Antibody binder design against a DUF7574 domain-containing protein

A surface that mixes aromatic rings, acidic side chains and polar loops asks a binder to cover greasy patches while replacing the hydrogen bonds that water made nearby. That was the problem posed by this site on the DUF7574 domain-containing protein from Actinomycetes, and the binder was an antibody Fv. All structures and outcomes here were computed, and none was tested by experiment.

Target sequence: MRANIYFSPEKSGLSIVGELDFSDGNYCFNYTVVWQNNTTHRLYMADDAGCSCPSPFEDTAIGDLTEITTPQVLITHLNKRFAAASNPSCDLGDIGALIQKARDIGNFTIDRAA

Starting Fv: VH: QVQLVQSGAEVKKPGSSVKVSCKASGGTFSNQPISWVRQAPGQGLEWMGWILASRGKANYAQKFQGRVIITADESSNTAYMELNSLKSEDTAVYYCAKDAEPDKKSKVAKRVGVFDIWGQGTMVTVSS VL: DIVLTQTPLSLPVSLGDQASISCRSSQSLVDYRGNTFLHWYLQKPGQSPKLLIYKGSNRFSGVPDRFSGSGSGTDFTLKISRVEAEDLGVYFCSQDYFFHGITFGAGTKLELK

A model of the two together, with the target as the first chain:
Amino acid sequence: MRANIYFSPEKSGLSIVGELDFSDGNYCFNYTVVWQNNTTHRLYMADDAGCSCPSPFEDTAIGDLTEITTPQVLITHLNKRFAAASNPSCDLGDIGALIQKARDIGNFTIDRAA
Amino acid sequence: QVQLVQSGAEVKKPGSSVKVSCKASGGTFSNQPISWVRQAPGQGLEWMGWILASRGKANYAQKFQGRVIITADESSNTAYMELNSLKSEDTAVYYCAKDAEPDKKSKVAKRVGVFDIWGQGTMVTVSS
Amino acid sequence: DIVLTQTPLSLPVSLGDQASISCRSSQSLVDYRGNTFLHWYLQKPGQSPKLLIYKGSNRFSGVPDRFSGSGSGTDFTLKISRVEAEDLGVYFCSQDYFFHGITFGAGTKLELK
């Protein structure tokens, strides 16, 4: 079984913090997903969209993820996505809840790479 | 109450094709996926693929990719499954099945795989 | 593909017995939110399959409460508290964990001794 960061995030040392669907949910998906690295507690995001074939994030490697270096990175991204969506399944409350959870658990410290 | 009525039994020779129809009555399936599932005699169930008629897009199980064509006609409320290059191991009952309506309060994206209404089945026999 | 292994393959019973049928998955069928992607069907002799239990434990409309589904992760169980004649047939588990690649167990035949 191929490891998939959305279906088996723990095999990559990740946990899913949350997801938002910017599609109408009618047997298609348009996700933004936020992951946390289980060791560093840093946060990462990626978008993926499609209709059931392929499955979400089937072709997404860890290196494809965008680090959420500050909460503003996430806020700006989600607001842009919501504004572009015509009939999203998620709402502003869902967006706000994900942002707040990210603020609460995320490691946003700036460290020099070793 | 939606019912799925399938076309009648077929006897086919190896190398030929079969096209089975599945008509919805008492409602529509335009916004609900229709799947095709087969069952060889004395065997289990095997999912073949699905179609969402309102989008006209079919999705296939990898095993059947290239041999099966699933289509739908919204105006007649009918879905079709065509299986090509028939072999004796394709002898089976072929079912169409409607995916269940999602929980309206759920914000989780809908997926295909909970089949609440099944057609009566169509026996396809492939013999020389 | 996710493999579903049902045990037993044949379950002889007397009417009124409790019956228990197992479905074991080659990987977890529970997502990070706790949703379960395991379902149960009954196929009576000469009939199409009928949905009994969806998402692990939810009885479908019209299914008697003598049927119950339980389990988590990779191990799932369907129980019938008192078998009636109308319950005889083949029980299948199924999974839709990925957005494609739906699979079924091989079936458990519930039959009279």

Numbering runs sequentially along each chain, not by an antibody scheme. Binder residues are labelled heavy or light, and unlabelled residues belong to the target. Each design was built on and compared with the incumbent, the best design up to then.

The first design mutated heavy arginine 111 to tryptophan in CDR-H3 and light tyrosine 97 to phenylalanine in CDR-L3. The arginine had only grazed the target's Phe7 and Tyr27, while the tyrosine lay against Phe7 and hydrogen-bonded to its backbone. The result was a large predicted loss. No reliable binding geometry emerged, so the added bulk and the missing hydroxyl remained equally possible causes.

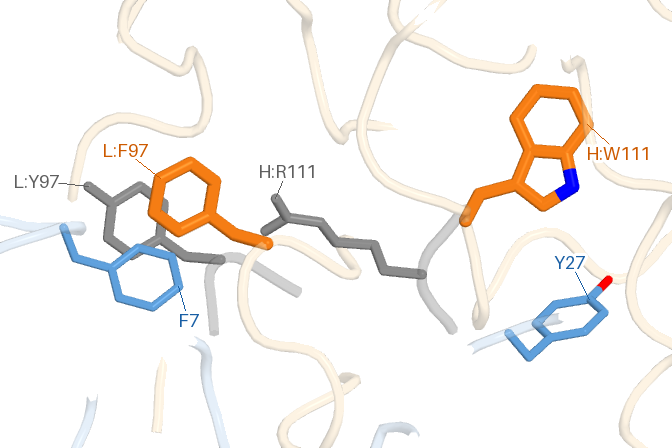
Heavy arginine 111 to tryptophan and light tyrosine 97 to phenylalanine near Phe7 and Tyr27, with old side chains gray, new ones orange and target residues blue. In every panel, a dashed line is a polar contact in that particular model; some don't hold up in repeat predictions, and the text doesn't count them.

Light tyrosine 97 to asparagine was next paired with light phenylalanine 98 to leucine, replacing two rings that rested on Phe7. The calculation disfavored the pair. Both new side chains still reached Phe7, but the hydrogen bond to its backbone disappeared and light His100 no longer lay against Ser55. Asparagine was probably too short to stand in for tyrosine.

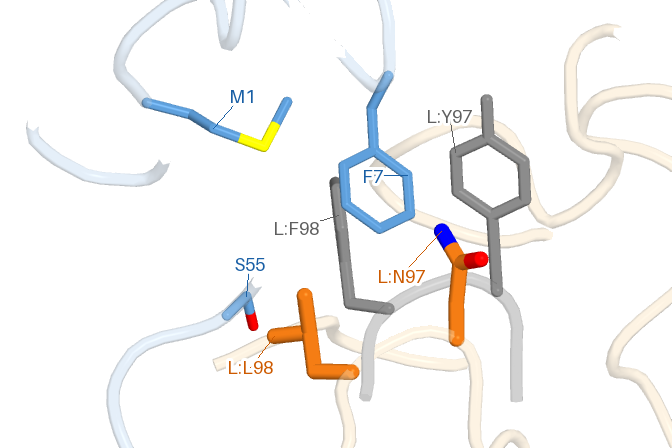
Light tyrosine 97 to asparagine and light phenylalanine 98 to leucine, with target Phe7 and Ser55.

Design 3 combined light tyrosine 32 to tryptophan in CDR-L1 with light histidine 100 to glycine in CDR-L3. The tyrosine had touched Ile16 and hydrogen-bonded to Glu19, and the histidine had hydrogen-bonded to Ser55. This design was predicted to strengthen binding and became the incumbent. The tryptophan spread over Gly18, Glu19, Ala97 and Leu98 and bonded to the Glu19 backbone, while the glycine made no lasting contact. Broader coverage may have outweighed the losses, which included a salt bridge from heavy Arg55 to Asp24.

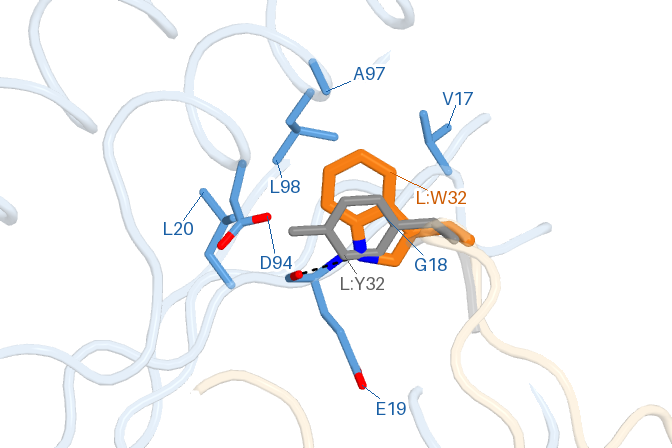
Light tyrosine 32 to tryptophan beside target Gly18, Glu19, Ala97 and Leu98, with the old binder superposed on the new pose.

Heavy proline 33 to alanine in CDR-H1 then accompanied light phenylalanine 98 to glutamine. The proline had rested on Tyr27, and the phenylalanine on Tyr6 and Phe7. A predicted gain followed, and both mutations were carried forward. Heavy Ala33 kept the Tyr27 contact and added a hydrogen bond through its own backbone, plausibly because alanine has the amide hydrogen that proline lacks. Light Gln98 still touched Phe7, and light Tyr97 recovered its bond to the Phe7 backbone, which had lapsed in the previous incumbent.

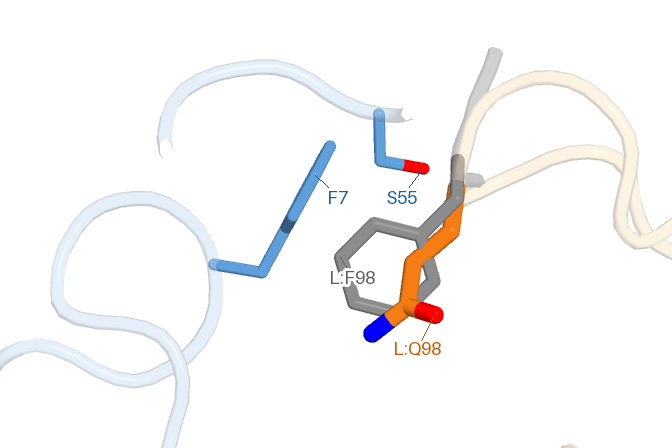
Light phenylalanine 98 to glutamine near target Phe7 and Ser55, with the old binder superposed on the new pose.

Design 5 took heavy asparagine 59 to arginine in CDR-H2 and light glutamine 98 to methionine. The asparagine had hydrogen-bonded to Ser52 and touched Cys53, and the glutamine had contacted Phe7. The combination was expected to reduce affinity. Methionine stayed on Phe7 and arginine bonded to Ser55 and the Cys53 backbone, but the binder shifted, costing light Arg33 its salt bridge with Glu19 and light Trp32 its Ile16 contact. The longer arginine may have gained local bonds at the expense of the overall fit.

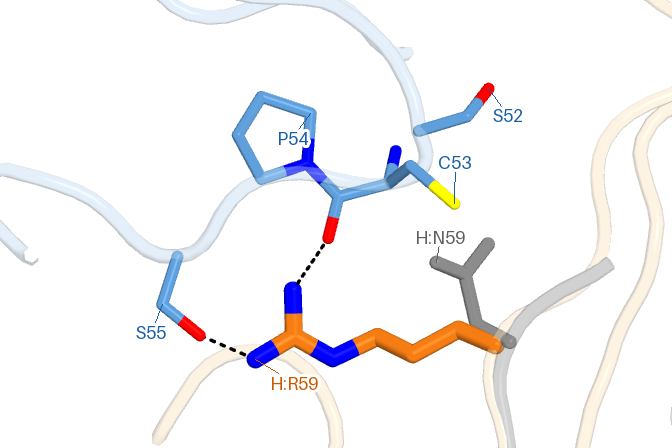
Heavy asparagine 59 to arginine beside target Ser52, Cys53 and Ser55, with the old binder superposed on the new pose.

Both neighbors on Phe7 changed in the next design, through light tyrosine 97 to phenylalanine and light glutamine 98 to glycine. Binding was predicted to weaken. The phenylalanine kept the ring contact but, lacking a hydroxyl, made no bond to the Phe7 backbone, and the glycine hardly reached the target. Light Phe99 also lost its backbone hydrogen bond to Ser55, suggesting a loosened loop.

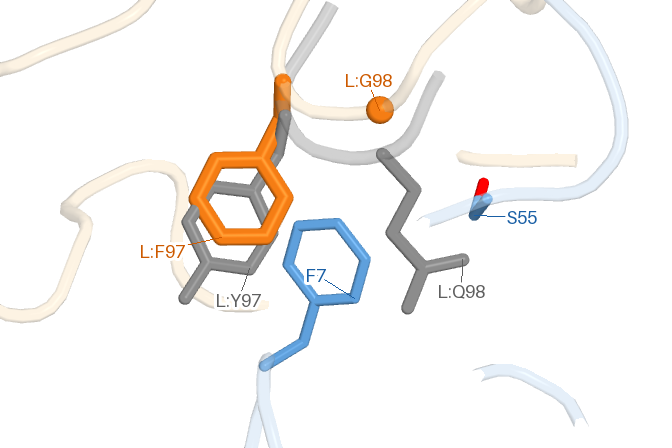
Light tyrosine 97 to phenylalanine and light glutamine 98 to glycine, with target Phe7 and Ser55.

In design 7, light tyrosine 97 to serine removed a ring from Phe7, and light glycine 100 to tyrosine added one at a position that had merely brushed Cys53. The calculation strongly disfavored it. The new tyrosine touched Cys53 and bonded to the backbones of Tyr27 and Cys51, but the serine scarcely reached Phe7 and light Phe99 left it too. The new bonds apparently could not make up for uncovering Phe7.

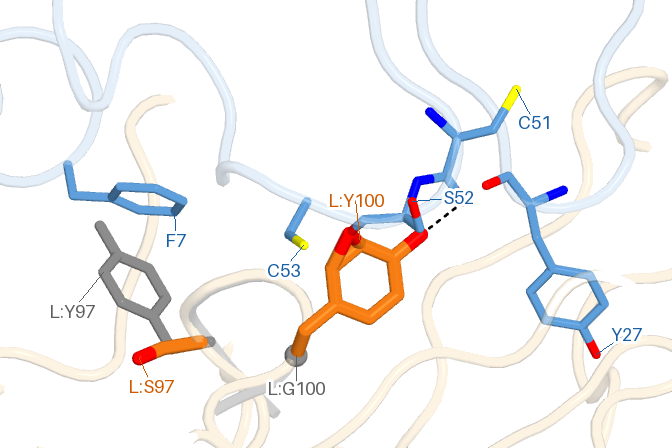
Light tyrosine 97 to serine and light glycine 100 to tyrosine, with target Phe7, Tyr27, Cys51 and Cys53.

Heavy lysine 107 to arginine in CDR-H3 was then tried with light tryptophan 32 to phenylalanine. The lysine had formed a salt bridge with Asp94, and the tryptophan by now covered Ile16, Gly18 and Glu19. This pair was expected to enhance affinity and became the incumbent. Phenylalanine covered the same strand residues, while arginine held no persistent contact. Elsewhere, hydrogen bonds appeared from the heavy Asn31 backbone to Asn26, heavy Gln32 to Tyr27 and heavy Arg55 to Ser52, as heavy Lys110 released Gly25 and Tyr27. That resettling may explain the gain, though neither mutation could be credited alone.

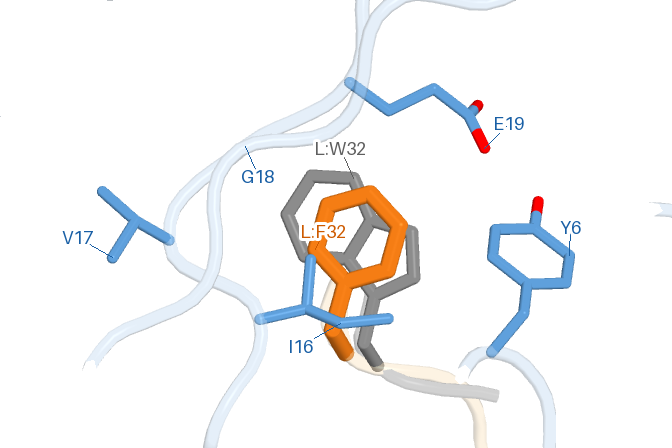
Light tryptophan 32 to phenylalanine beside target Ile16, Gly18 and Glu19.

Design 9 carried heavy arginine 55 to lysine in CDR-H2 and heavy valine 112 to isoleucine in CDR-H3. The arginine had bonded to Ser52 and the Asn26 backbone, and the valine had leaned on Tyr27. Predicted binding was essentially unchanged, so the incumbent stayed. Isoleucine kept the Tyr27 contact, but lysine only skimmed the target, and the hydrogen bonds from heavy residues 31 to 33 vanished. New contacts from heavy Lys110 to Cys28 and Tyr31, and from light Phe99 to Tyr31, may have compensated.

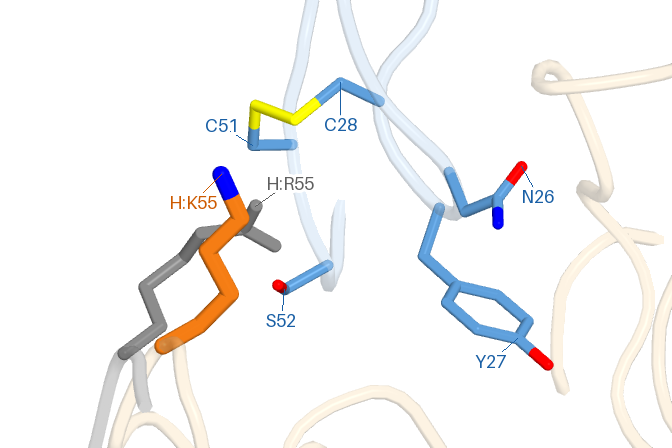
Heavy arginine 55 to lysine near target Asn26, Cys28 and Ser52.

Light phenylalanine 32 to proline came next, with light tyrosine 97 to phenylalanine. The old residues had engaged the Ile16 to Glu19 strand and Phe7, respectively. Affinity was expected to fall sharply. The complex could not be modelled with confidence, perhaps because two light-chain footholds were disturbed at once.

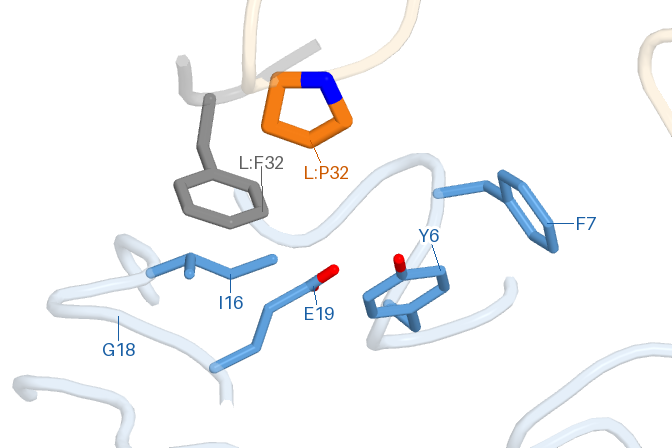
Light phenylalanine 32 to proline near target Ile16, Gly18 and Glu19.

Design 11 joined heavy arginine 55 to proline with heavy asparagine 59 to arginine. The former had bonded to Asn26 and Ser52, while the latter by now only grazed Ser52 and Cys53. The outcome was a predicted loss. Heavy Arg59 bonded to the Ser52 backbone, but the proline made no stable contact, and heavy Gln32 and Ala33 lost their bonds to Tyr27. Moving the arginine along the loop seemingly did not preserve its role.

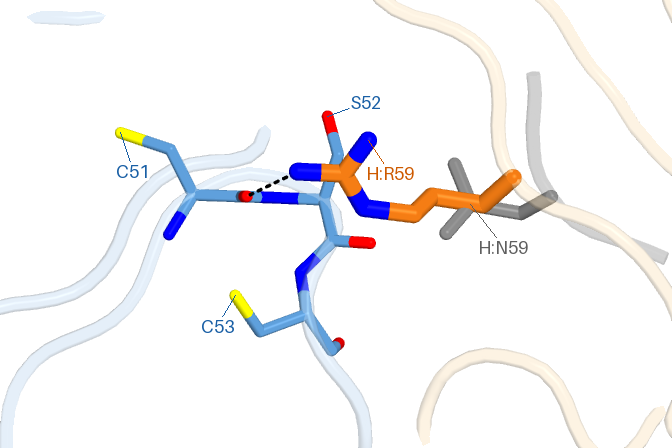
Heavy asparagine 59 to arginine beside target Cys51, Ser52 and Cys53.

Heavy asparagine 31 to isoleucine, at a residue whose backbone bonded to Asn26, was combined with light glutamine 98 to phenylalanine, beside Phe7. The design was predicted to weaken binding greatly. It gave no trustworthy pose, so contacts could not explain the result. Phenylalanine had occupied light 98 in earlier incumbents, which cast some suspicion on the branched, nonpolar isoleucine.

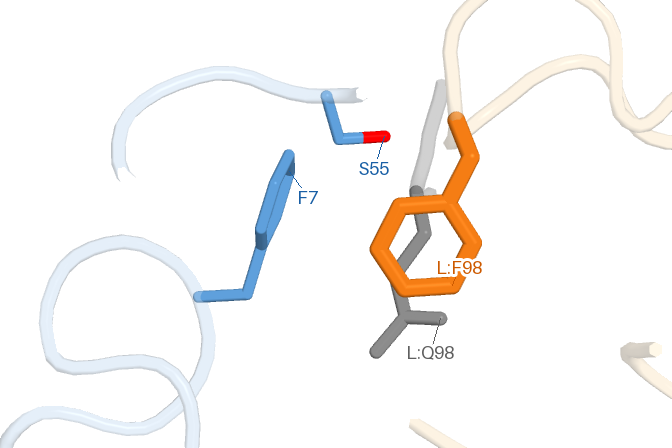
Light glutamine 98 to phenylalanine near target Phe7 and Ser55.

Design 13 introduced heavy aspartate 99 to serine and heavy alanine 109 to serine, both in CDR-H3. Each old residue had touched and hydrogen-bonded to Tyr27, the alanine through its backbone, which also bonded to Asn26. The calculation disfavored the change. Heavy Ser99 fell almost out of reach of Tyr27, heavy Ser109 retained only the backbone pairing with it, and the CDR-H1 hydrogen bonds were lost. A new salt bridge from heavy Arg107 to Asp94 apparently did not offset the weaker enclosure of Tyr27.

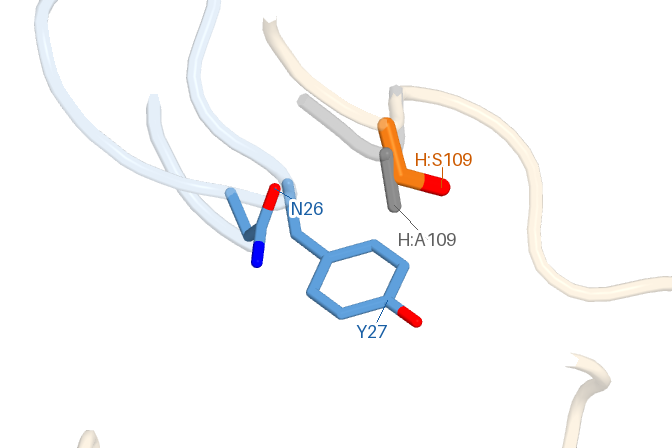
Heavy alanine 109 to serine beside target Asn26 and Tyr27.

Heavy arginine 55 to tyrosine and light tyrosine 97 to leucine then replaced the side chains that bonded to Asn26 and Ser52 and to the Phe7 backbone. A large predicted loss resulted. The new tyrosine rested on Cys51 and the leucine on Phe7, but neither made a hydrogen bond, and those from CDR-H1 also disappeared. Nonpolar contact was probably a poor substitute in one or both places.

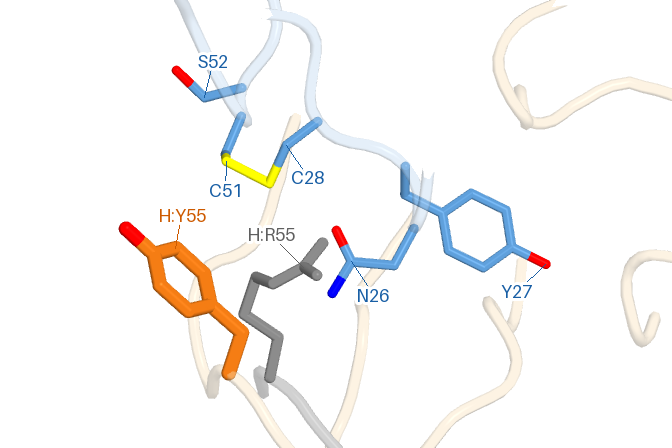
Heavy arginine 55 to tyrosine near target Asn26, Cys51 and Ser52.

Design 15 changed light phenylalanine 32 to tyrosine and light arginine 33 to tyrosine. The phenylalanine had covered Ile16, Gly18 and Glu19, and the arginine had formed a salt bridge with Glu19. Binding was predicted to be far weaker. No dependable pose was found. Since the starting design had accommodated tyrosine at light 32, removing the positive charge opposite Glu19 seemed the likelier cause.

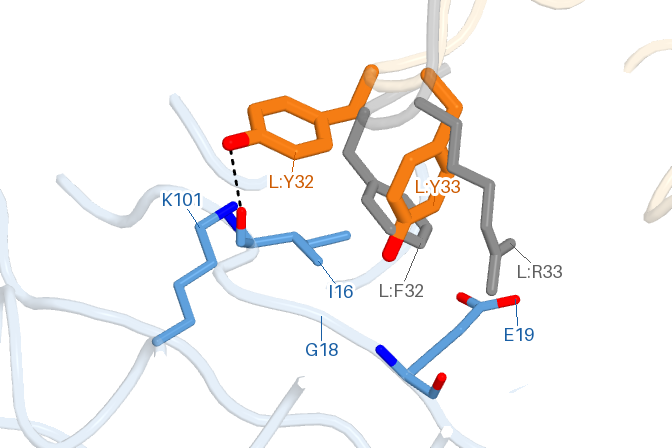
Light phenylalanine 32 to tyrosine and light arginine 33 to tyrosine near target Ile16, Gly18 and Glu19.

Heavy glutamine 32 to proline was paired with heavy arginine 55 to aspartate. The glutamine had hydrogen-bonded to Tyr27, and the arginine to Asn26 and Ser52. These mutations were expected to reduce affinity. Aspartate kept a bond to Ser52 but not to Asn26, proline made no consistent contact, and the backbones of heavy Asn31, Ala33 and Ala109 lost bonds to Asn26 or Tyr27. Proline may have distorted CDR-H1, or the negative charge may have suited this acidic target poorly.

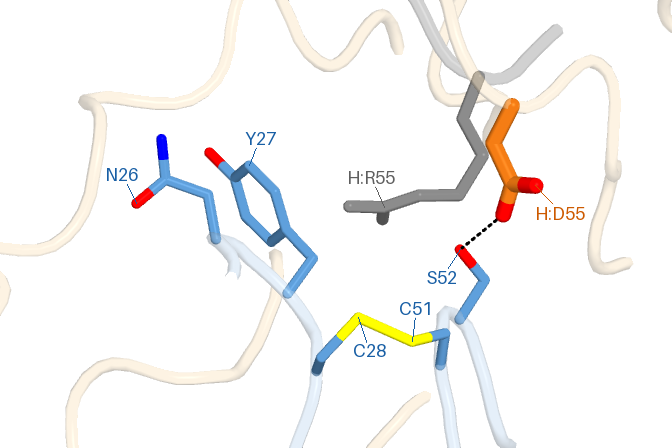
Heavy arginine 55 to aspartate near target Asn26, Tyr27 and Ser52.

The best design overall was design 8, with a confidently modelled interface and a large predicted gain over the start. It differed from the starting Fv at heavy Ala33 and Arg107 and at light Phe32, Gln98 and Gly100.

Final Fv: VH: QVQLVQSGAEVKKPGSSVKVSCKASGGTFSNQAISWVRQAPGQGLEWMGWILASRGKANYAQKFQGRVIITADESSNTAYMELNSLKSEDTAVYYCAKDAEPDKKSRVAKRVGVFDIWGQGTMVTVSS VL: DIVLTQTPLSLPVSLGDQASISCRSSQSLVDFRGNTFLHWYLQKPGQSPKLLIYKGSNRFSGVPDRFSGSGSGTDFTLKISRVEAEDLGVYFCSQDYQFGGITFGAGTKLELK

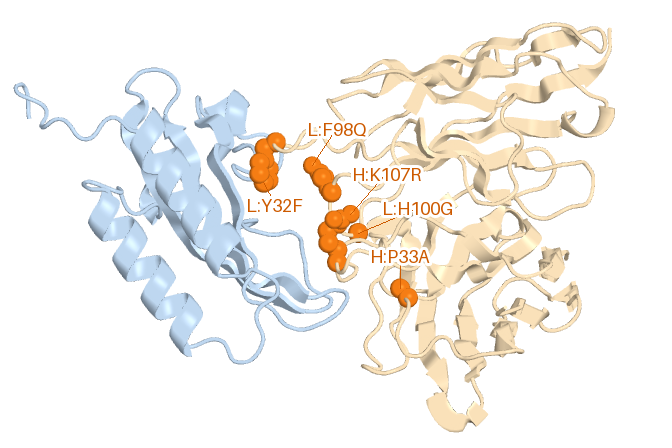
The final complex, with the target pale blue, the binder pale orange and side chains that differ from the start as orange spheres.

Mutations always came in pairs, so preferences at single positions remained inferences. The predictions favored enclosing the target's Tyr27 with nonpolar side chains at heavy Ala33, Trp50, Leu52, Ala109 and Val112, and with polar partners at heavy Gln32 and Asp99. Backbone hydrogen bonds from heavy 31, 33 and 109 held the Asn26 and Tyr27 loop, and heavy Lys110 paired with Asp21. Heavy 55 suited a long, basic side chain, arginine or possibly lysine.

On the light chain, the calculation favored tyrosine at 97, offering both a ring for Phe7 and a hydroxyl for its backbone. Every design that replaced it was a predicted loss. Glutamine at light 98 and phenylalanine at light 99 completed the cover of Phe7, the latter also reaching Phe29 and Pro56. The strand from Ile16 to Glu19 suited an aromatic ring at light 32 beside a positive charge at light 33, whereas the salt bridge to Asp94 appeared dispensable. The predictions disfavored designs with proline at heavy 32, heavy 55 or light 32, with arginine at heavy 59, or with new local bonds gained at the cost of the hold on Phe7 or Glu19.